Substitutions in a minibinder against a bacterial MarR family transcriptional regulator

Target, a MarR family transcriptional regulator: MSARPAPSWDPEAAPTFWINHASRLLMRQFEQRLRPLDFGMAYMPVVIALEEQGPLLQKQLAEYARVEQPTMAALLTRMERDGLIQREPHPDDKRASQISLSAKARERLPRAKEQLTEVAEQATAGLSERERATFMALLHRVVANLEPASGD

Starting binder: GYPDLSEKELAGFKTLEEFEEFWRKATNAALKEVKENFGDDEDAQDMVFFTYWLLYFYYKKKYLKIMKKKKQ

Predicted starting complex, target first:
Amino acid sequence: MSARPAPSWDPEAAPTFWINHASRLLMRQFEQRLRPLDFGMAYMPVVIALEEQGPLLQKQLAEYARVEQPTMAALLTRMERDGLIQREPHPDDKRASQISLSAKARERLPRAKEQLTEVAEQATAGLSERERATFMALLHRVVANLEPASGD
Amino acid sequence: GYPDLSEKELAGFKTLEEFEEFWRKATNAALKEVKENFGDDEDAQDMVFFTYWLLYFYYKKKYLKIMKKKKQ
């Protein structure tokens, strides 16, 4: 058997270091691009629900987003302060709030979606179609390897 | 970290409602932990919320695929 030096740990030699770093940079990019529109990443579930379904109760938004009502209430207060939603009493139950997108949110939403798409294009800029396909395939393999083992 | 659910763990939820309740509890526990460790840092809370929301759809799709196989 050949003698080798004891291995040393070098985080930057592992692809997983770069996957983590790219993820952090990606999240920062999303936030920086949405901020000039007064959007936040956390606002997107609410905005998508209201765009697709029209006005909704706070309870319905909490169910959609899979959070408890106090969490949704705090988020909606921030969105209202930023001018992205409007609250109004429900016509049949004055104790309930009905939430809708503001004109500002409706106007800016296409640009917000475009910014998210542009981050993805920026991240893969200069890759050919073949390189992008290979990259996606390799990423899917990494994800599959890291998920808990499947039964059967 | 984020919940990591194996195919076996996903198959253990008897109904979609059971899976969604699990996910809701996991999300709220993570948000509570972030608030306890980092206070009212909105950026940290927003990142956890958005990430869990995206992962919900990923695992929901896997769950429905598993349950479709089992019920066919």

All structures and changes in binding come from a computational assessment of predicted interfaces, not from measurement.

1. The first variant carries E7L and E42D. In the starting binder, E7 grazes target S150, and E42 forms a salt bridge with target R78. The variant is predicted to bind about as strongly as the start, which remains the parent sequence. L7 has no steady contact, while D42 keeps the bridge, suggesting that a shorter acid suffices.

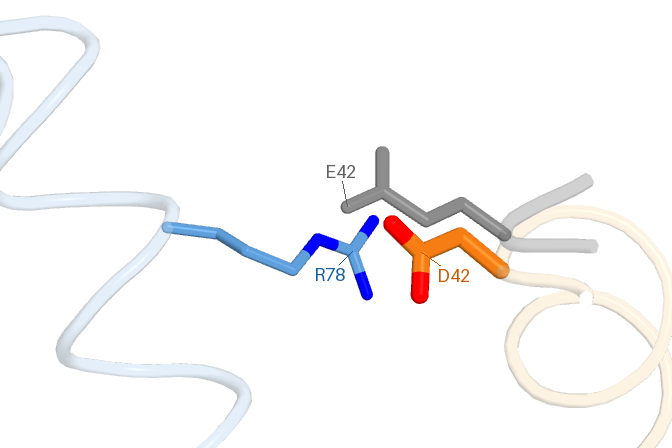
E42D beside target R78, with the old side chain in gray, the new one in orange and target residues in blue. These views use one predicted model apiece and draw its polar contacts as dashes; some don't hold up in repeat predictions, and the text doesn't count them.

2. E7D and E42L revisit those positions, joined by R24M in helix 2, where R24 lies against target R66 and V67 and pairs with E68. In the model, the set seems binding-neutral and is not kept. M24 still meets target R66 and V67, D7 has no steady partner, and L42 only brushes target R78. The two lost salt bridges appear dispensable here.

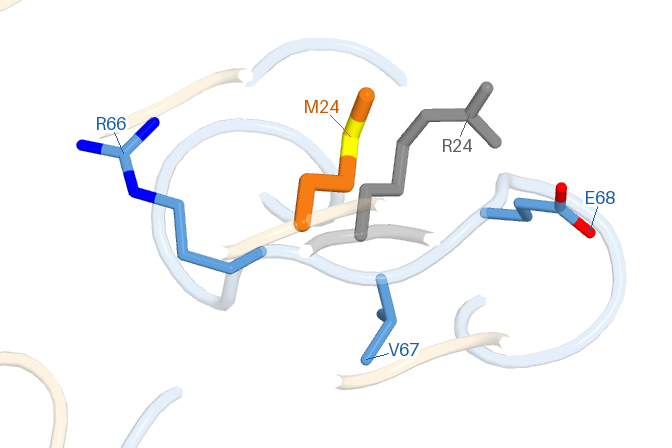
R24M with target R66, V67 and E68.

3. N28H, L31R and F49R come together. Binder N28 hydrogen-bonds to the target E68 backbone, L31 grazes target V67 and T71, and F49 in helix 3 rests on target A42, P45, A65, V67 and L75. The predicted effect on binding is unfavorable. The variant cannot be placed reliably on the target. Burying a charge in the nonpolar patch around binder position 49 is a plausible cause, though not an isolated one.

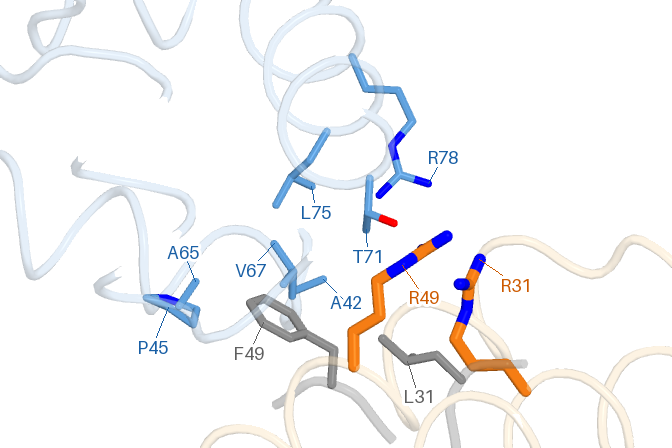
F49R and L31R with target A42, P45, A65, V67, T71 and L75.

4. F49I alone replaces the aromatic ring on that same patch. The modelled association with the target is far stronger than in the parent sequence, and the substitution is carried forward. I49 touches only target A42 and V67, while binder F50 gains target M44. The smaller hydrophobic side chain may let helix 3 settle more snugly.

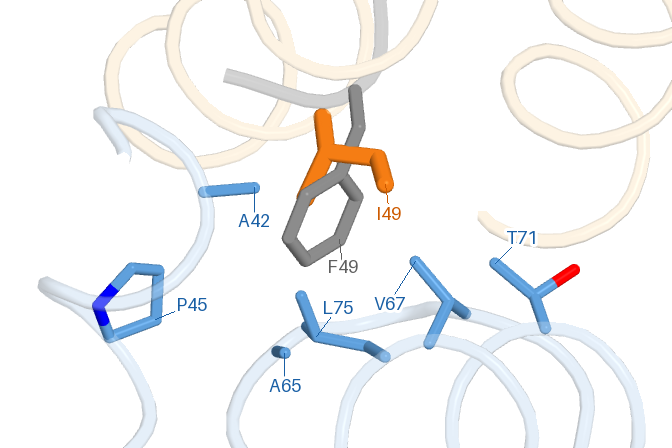
F49I among target A42, P45, A65, V67 and L75.

5. I49F is combined with Y58F and K61I, all in helix 3. I49 contacts target A42 and V67, Y58 hydrogen-bonds to target E147, and K61 has no steady partner. With these in place, the target is predicted to be engaged far worse than by the parent sequence. No dependable bound structure emerges. Restoring F49 could explain the loss, although removing the Y58 hydroxyl may contribute.

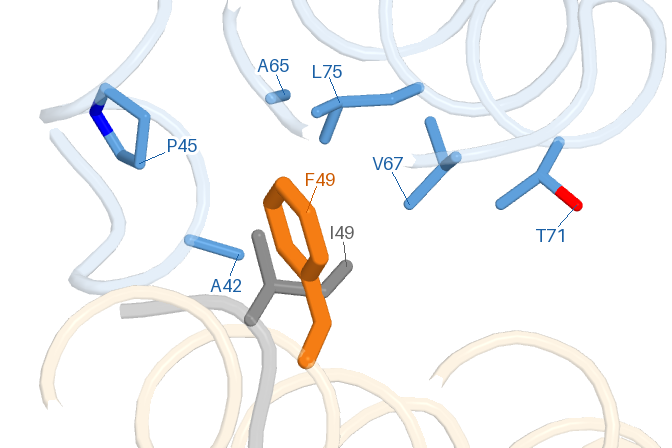
I49F among target A42, P45, A65, V67 and L75.

6. E9L alters a helix 1 residue that skims target P148. The variant is expected to bind about as strongly as the parent sequence, which is retained. L9 makes no lasting contact; elsewhere, binder Y59 gains target E147 and binder K8 loses target G151. Position 9 appears peripheral.

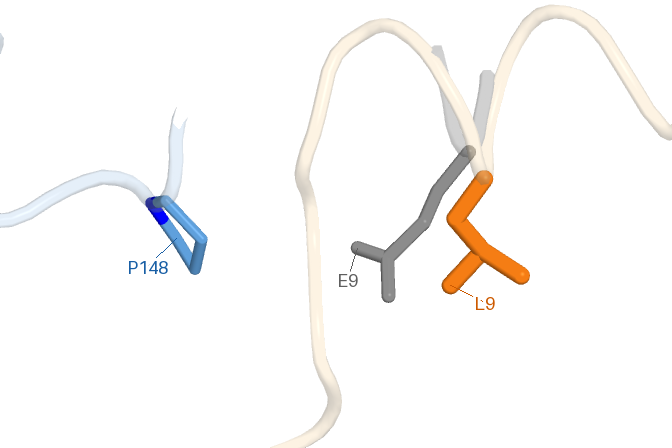
E9L near target P148.

7. N28A and M47R replace residues resting on target E68 and M27, respectively. The pair seems to help predicted binding, and both enter the parent sequence. A28 still touches target E68, while R47 forms a salt bridge with target E31 and lies against M41. Binder D46 also gains hydrogen bonds to the backbone of target M41 and A42. Arginine plausibly suits a site where binder D43 sits near the like-charged target E31, but the two substitutions are not tested separately.

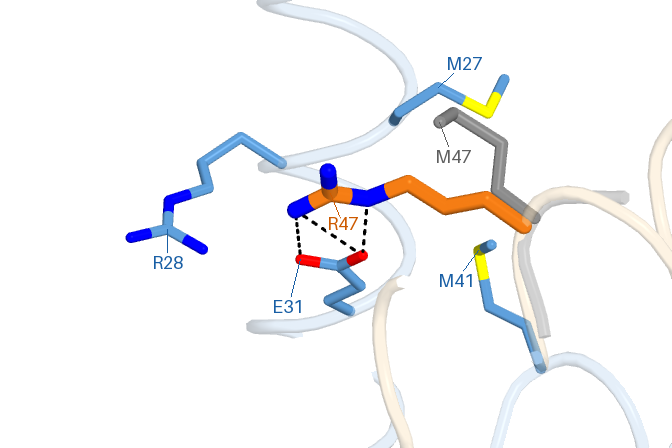
M47R with target M27, R28, E31 and M41.

8. The next variant carries L5F, E42F and I49V. Loop residue L5 brushes target P148, E42 pairs with target R78 and R81, and I49 meets target A42 and V67. The computed effect on binding is unfavorable. F5 and V49 keep the same partners and binder Y58 gains packing against target E147, while F42 touches target R78 without either salt bridge. The lost charge or a valine too small for its patch may be responsible.

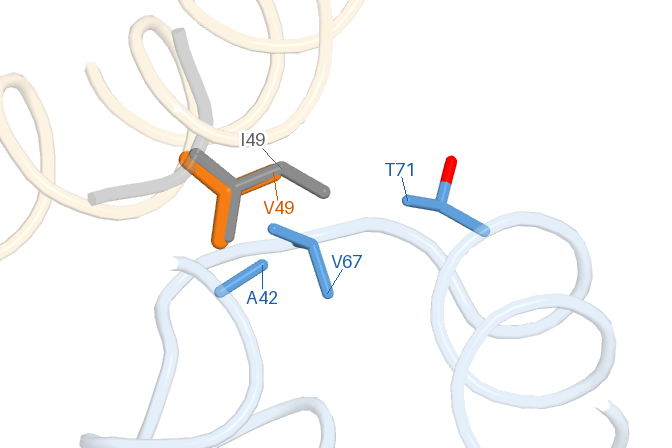
I49V with target A42, V67 and T71.

9. D46L, R47V and Y56D all fall in helix 3. D46 bonds to the backbone of target M41 and A42 and pairs with R78, R47 pairs with target E31, and Y56 leans on target R66. The predicted association is far weaker than in the parent sequence. The binding geometry is too uncertain to assign contacts, but neither leucine nor valine can supply the polar bonds they replace, which is a likely factor.

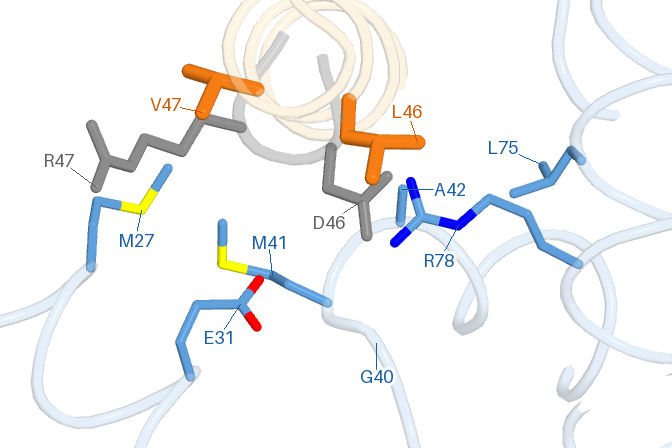
D46L and R47V with target M27, E31, M41, A42 and R78.

10. E20M and R24A accompany D46H. Binder E20 makes a backbone hydrogen bond to target R66, R24 spans target R66 to E68, and D46 holds target M41, A42 and R78. With these substitutions, modelled engagement of the target is far worse than with the parent sequence. M20 and A24 merely touch target R66, and binder D43 loses its packing against target E31. H46 lies on target G40, A42 and Y43 without the aspartate's hydrogen bonds or salt bridge, whose loss probably contributes.

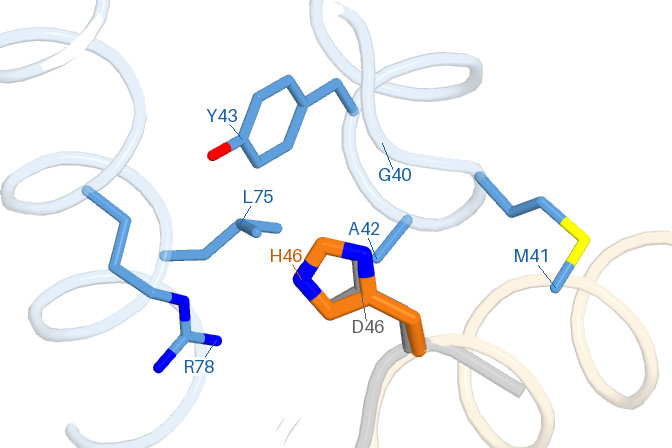
D46H with target G40, M41, A42, Y43 and R78.

11. D4N, W23M and R24M are introduced together. Loop residue D4 contacts target P148, W23 rests on target R66, and R24 has its salt bridge to target E68. The variant is predicted to bind more strongly than the parent sequence and replaces it. N4 adds a hydrogen bond to the target L146 backbone, M23 has no steady contact, and M24 covers target R66 to E68 without the bridge. Binder D46 also gains packing against target M41. The new hydrogen bond may help, but no single substitution can be credited.

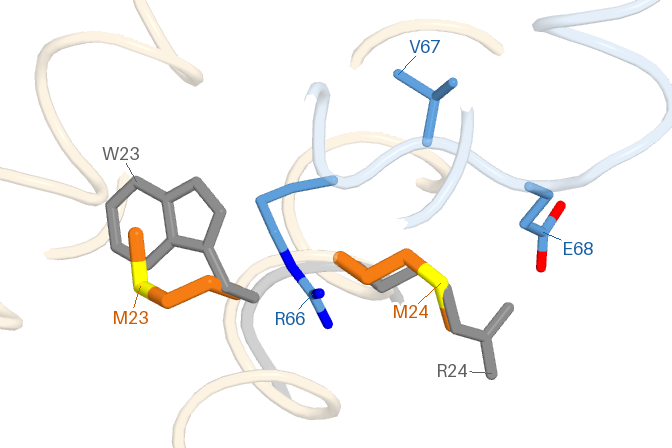
R24M and W23M with target R66, V67 and E68.

12. D46L is paired with F50L. D46 makes its polar bonds to target M41, A42 and R78, and F50 sits against target M41 and M44. The pair seems to hurt predicted binding severely. No reliable arrangement of the complex is obtained. Every variant lacking D46 fares far worse, which points to the aspartate, although it is never changed alone.

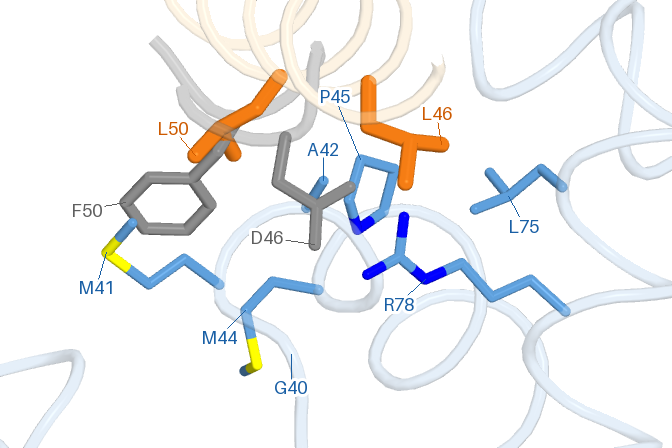
D46L and F50L with target M41, A42, M44, P45 and R78.

13. A28Q, L31I and E42D are combined. A28 touches target E68, L31 grazes target T71, and E42 bridges to target R78 and R81. The predicted effect is roughly neutral, so the parent sequence stands. Q28 hydrogen-bonds to target T71 and the E68 backbone, I31 skims target V67 and T71, and D42 pairs only with target R78. Gains and losses may cancel, or each may be small.

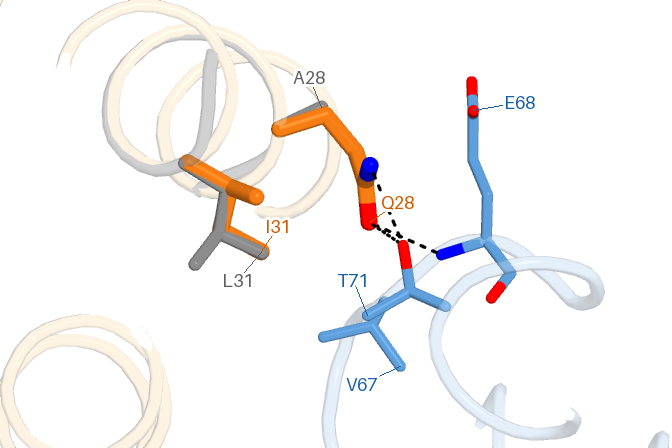
A28Q and L31I with target V67, E68 and T71.

14. E7N changes a helix 1 residue that now hydrogen-bonds to target S150. The computed association is about as strong as in the parent sequence, and E7 is retained. N7 has no persistent contact, so this bond to a target loop probably adds little.

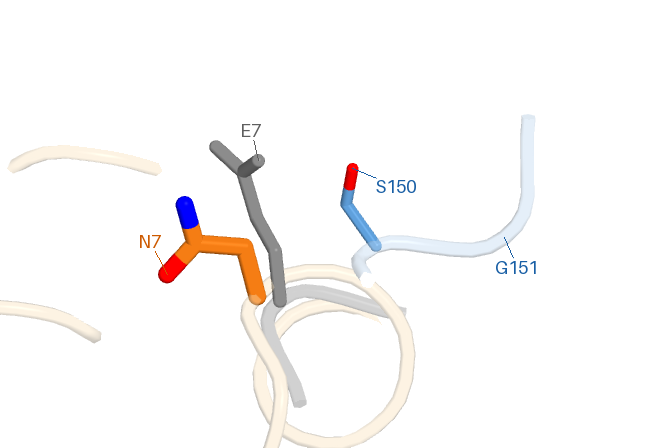
E7N near target S150 and G151.

15. E20D shortens a helix 2 residue that touches target R66 and makes a backbone hydrogen bond to it. With D20 in place, the target is predicted to be engaged about as well as by the parent sequence, which is unchanged. D20 keeps the contact but not the hydrogen bond, suggesting that the bond is minor.

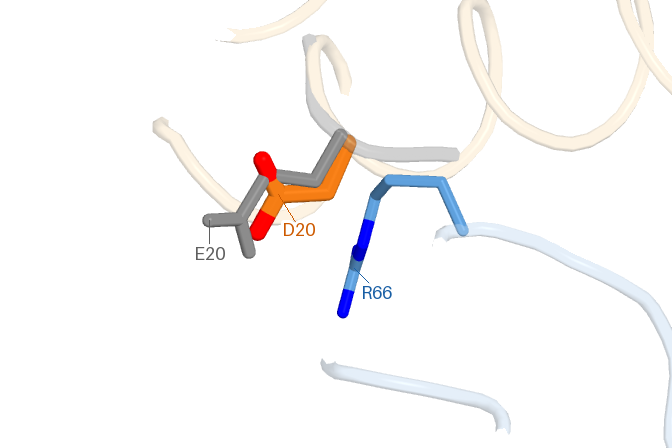
E20D beside target R66.

16. K8Y, T51Q and Y56W are made together. K8 brushes target D152, T51 contacts target M27, and Y56 lies against target R66. The variant is predicted to bind less strongly than the parent sequence. Y8 now rests on target G151, while Q51 and W56 keep the same partners. These contacts do not explain the decline.

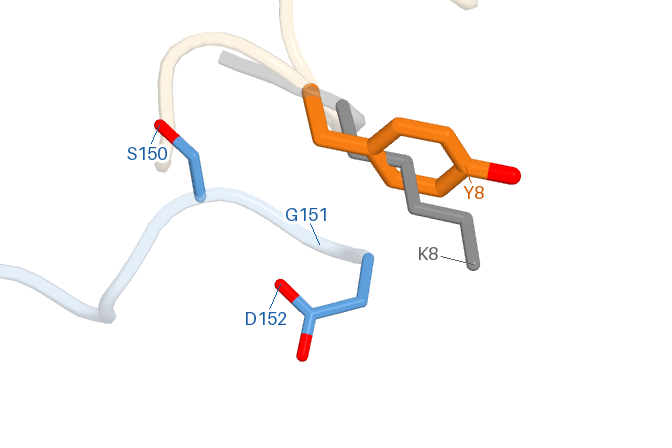
K8Y with target S150, G151 and D152.

The best design overall is variant 11, which carries D4N, W23M, R24M, N28A, M47R and F49I. It has a confidently modelled interface and is predicted to bind far better than the start.

Final binder: GYPNLSEKELAGFKTLEEFEEFMMKATAAALKEVKENFGDDEDAQDRVIFTYWLLYFYYKKKYLKIMKKKKQ

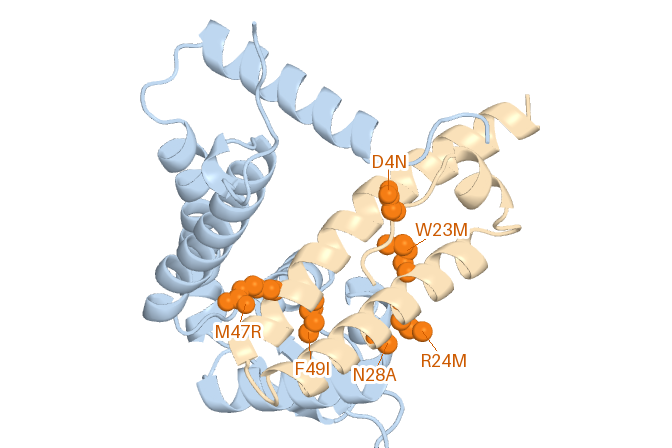
The final complex, with the target in pale blue, the binder in pale orange and side chains that differ from the start as orange spheres.

Against this target, the predictions favor an interface carried by binder helix 3. The clearest preference is for a medium-sized hydrophobic residue, isoleucine, at position 49 against target A42 and V67. Beside it, aromatic F50 covers target M41 and M44, and W53, which is never varied, covers target P45, Y64 and A65. Combined substitutions support aspartate at 46, for target R78 and the M41 and A42 backbone, and arginine at 47, facing target E31.

Outside that helix, the favored design places N4 by the target L146 backbone, and M24 and A28 along target R66 to E68. Binder positions 7, 9 and 20 tolerate some change, and position 42 accepts aspartate or leucine. The predictions argue against phenylalanine at 49 and, less directly, against arginine or valine there and against replacing D46.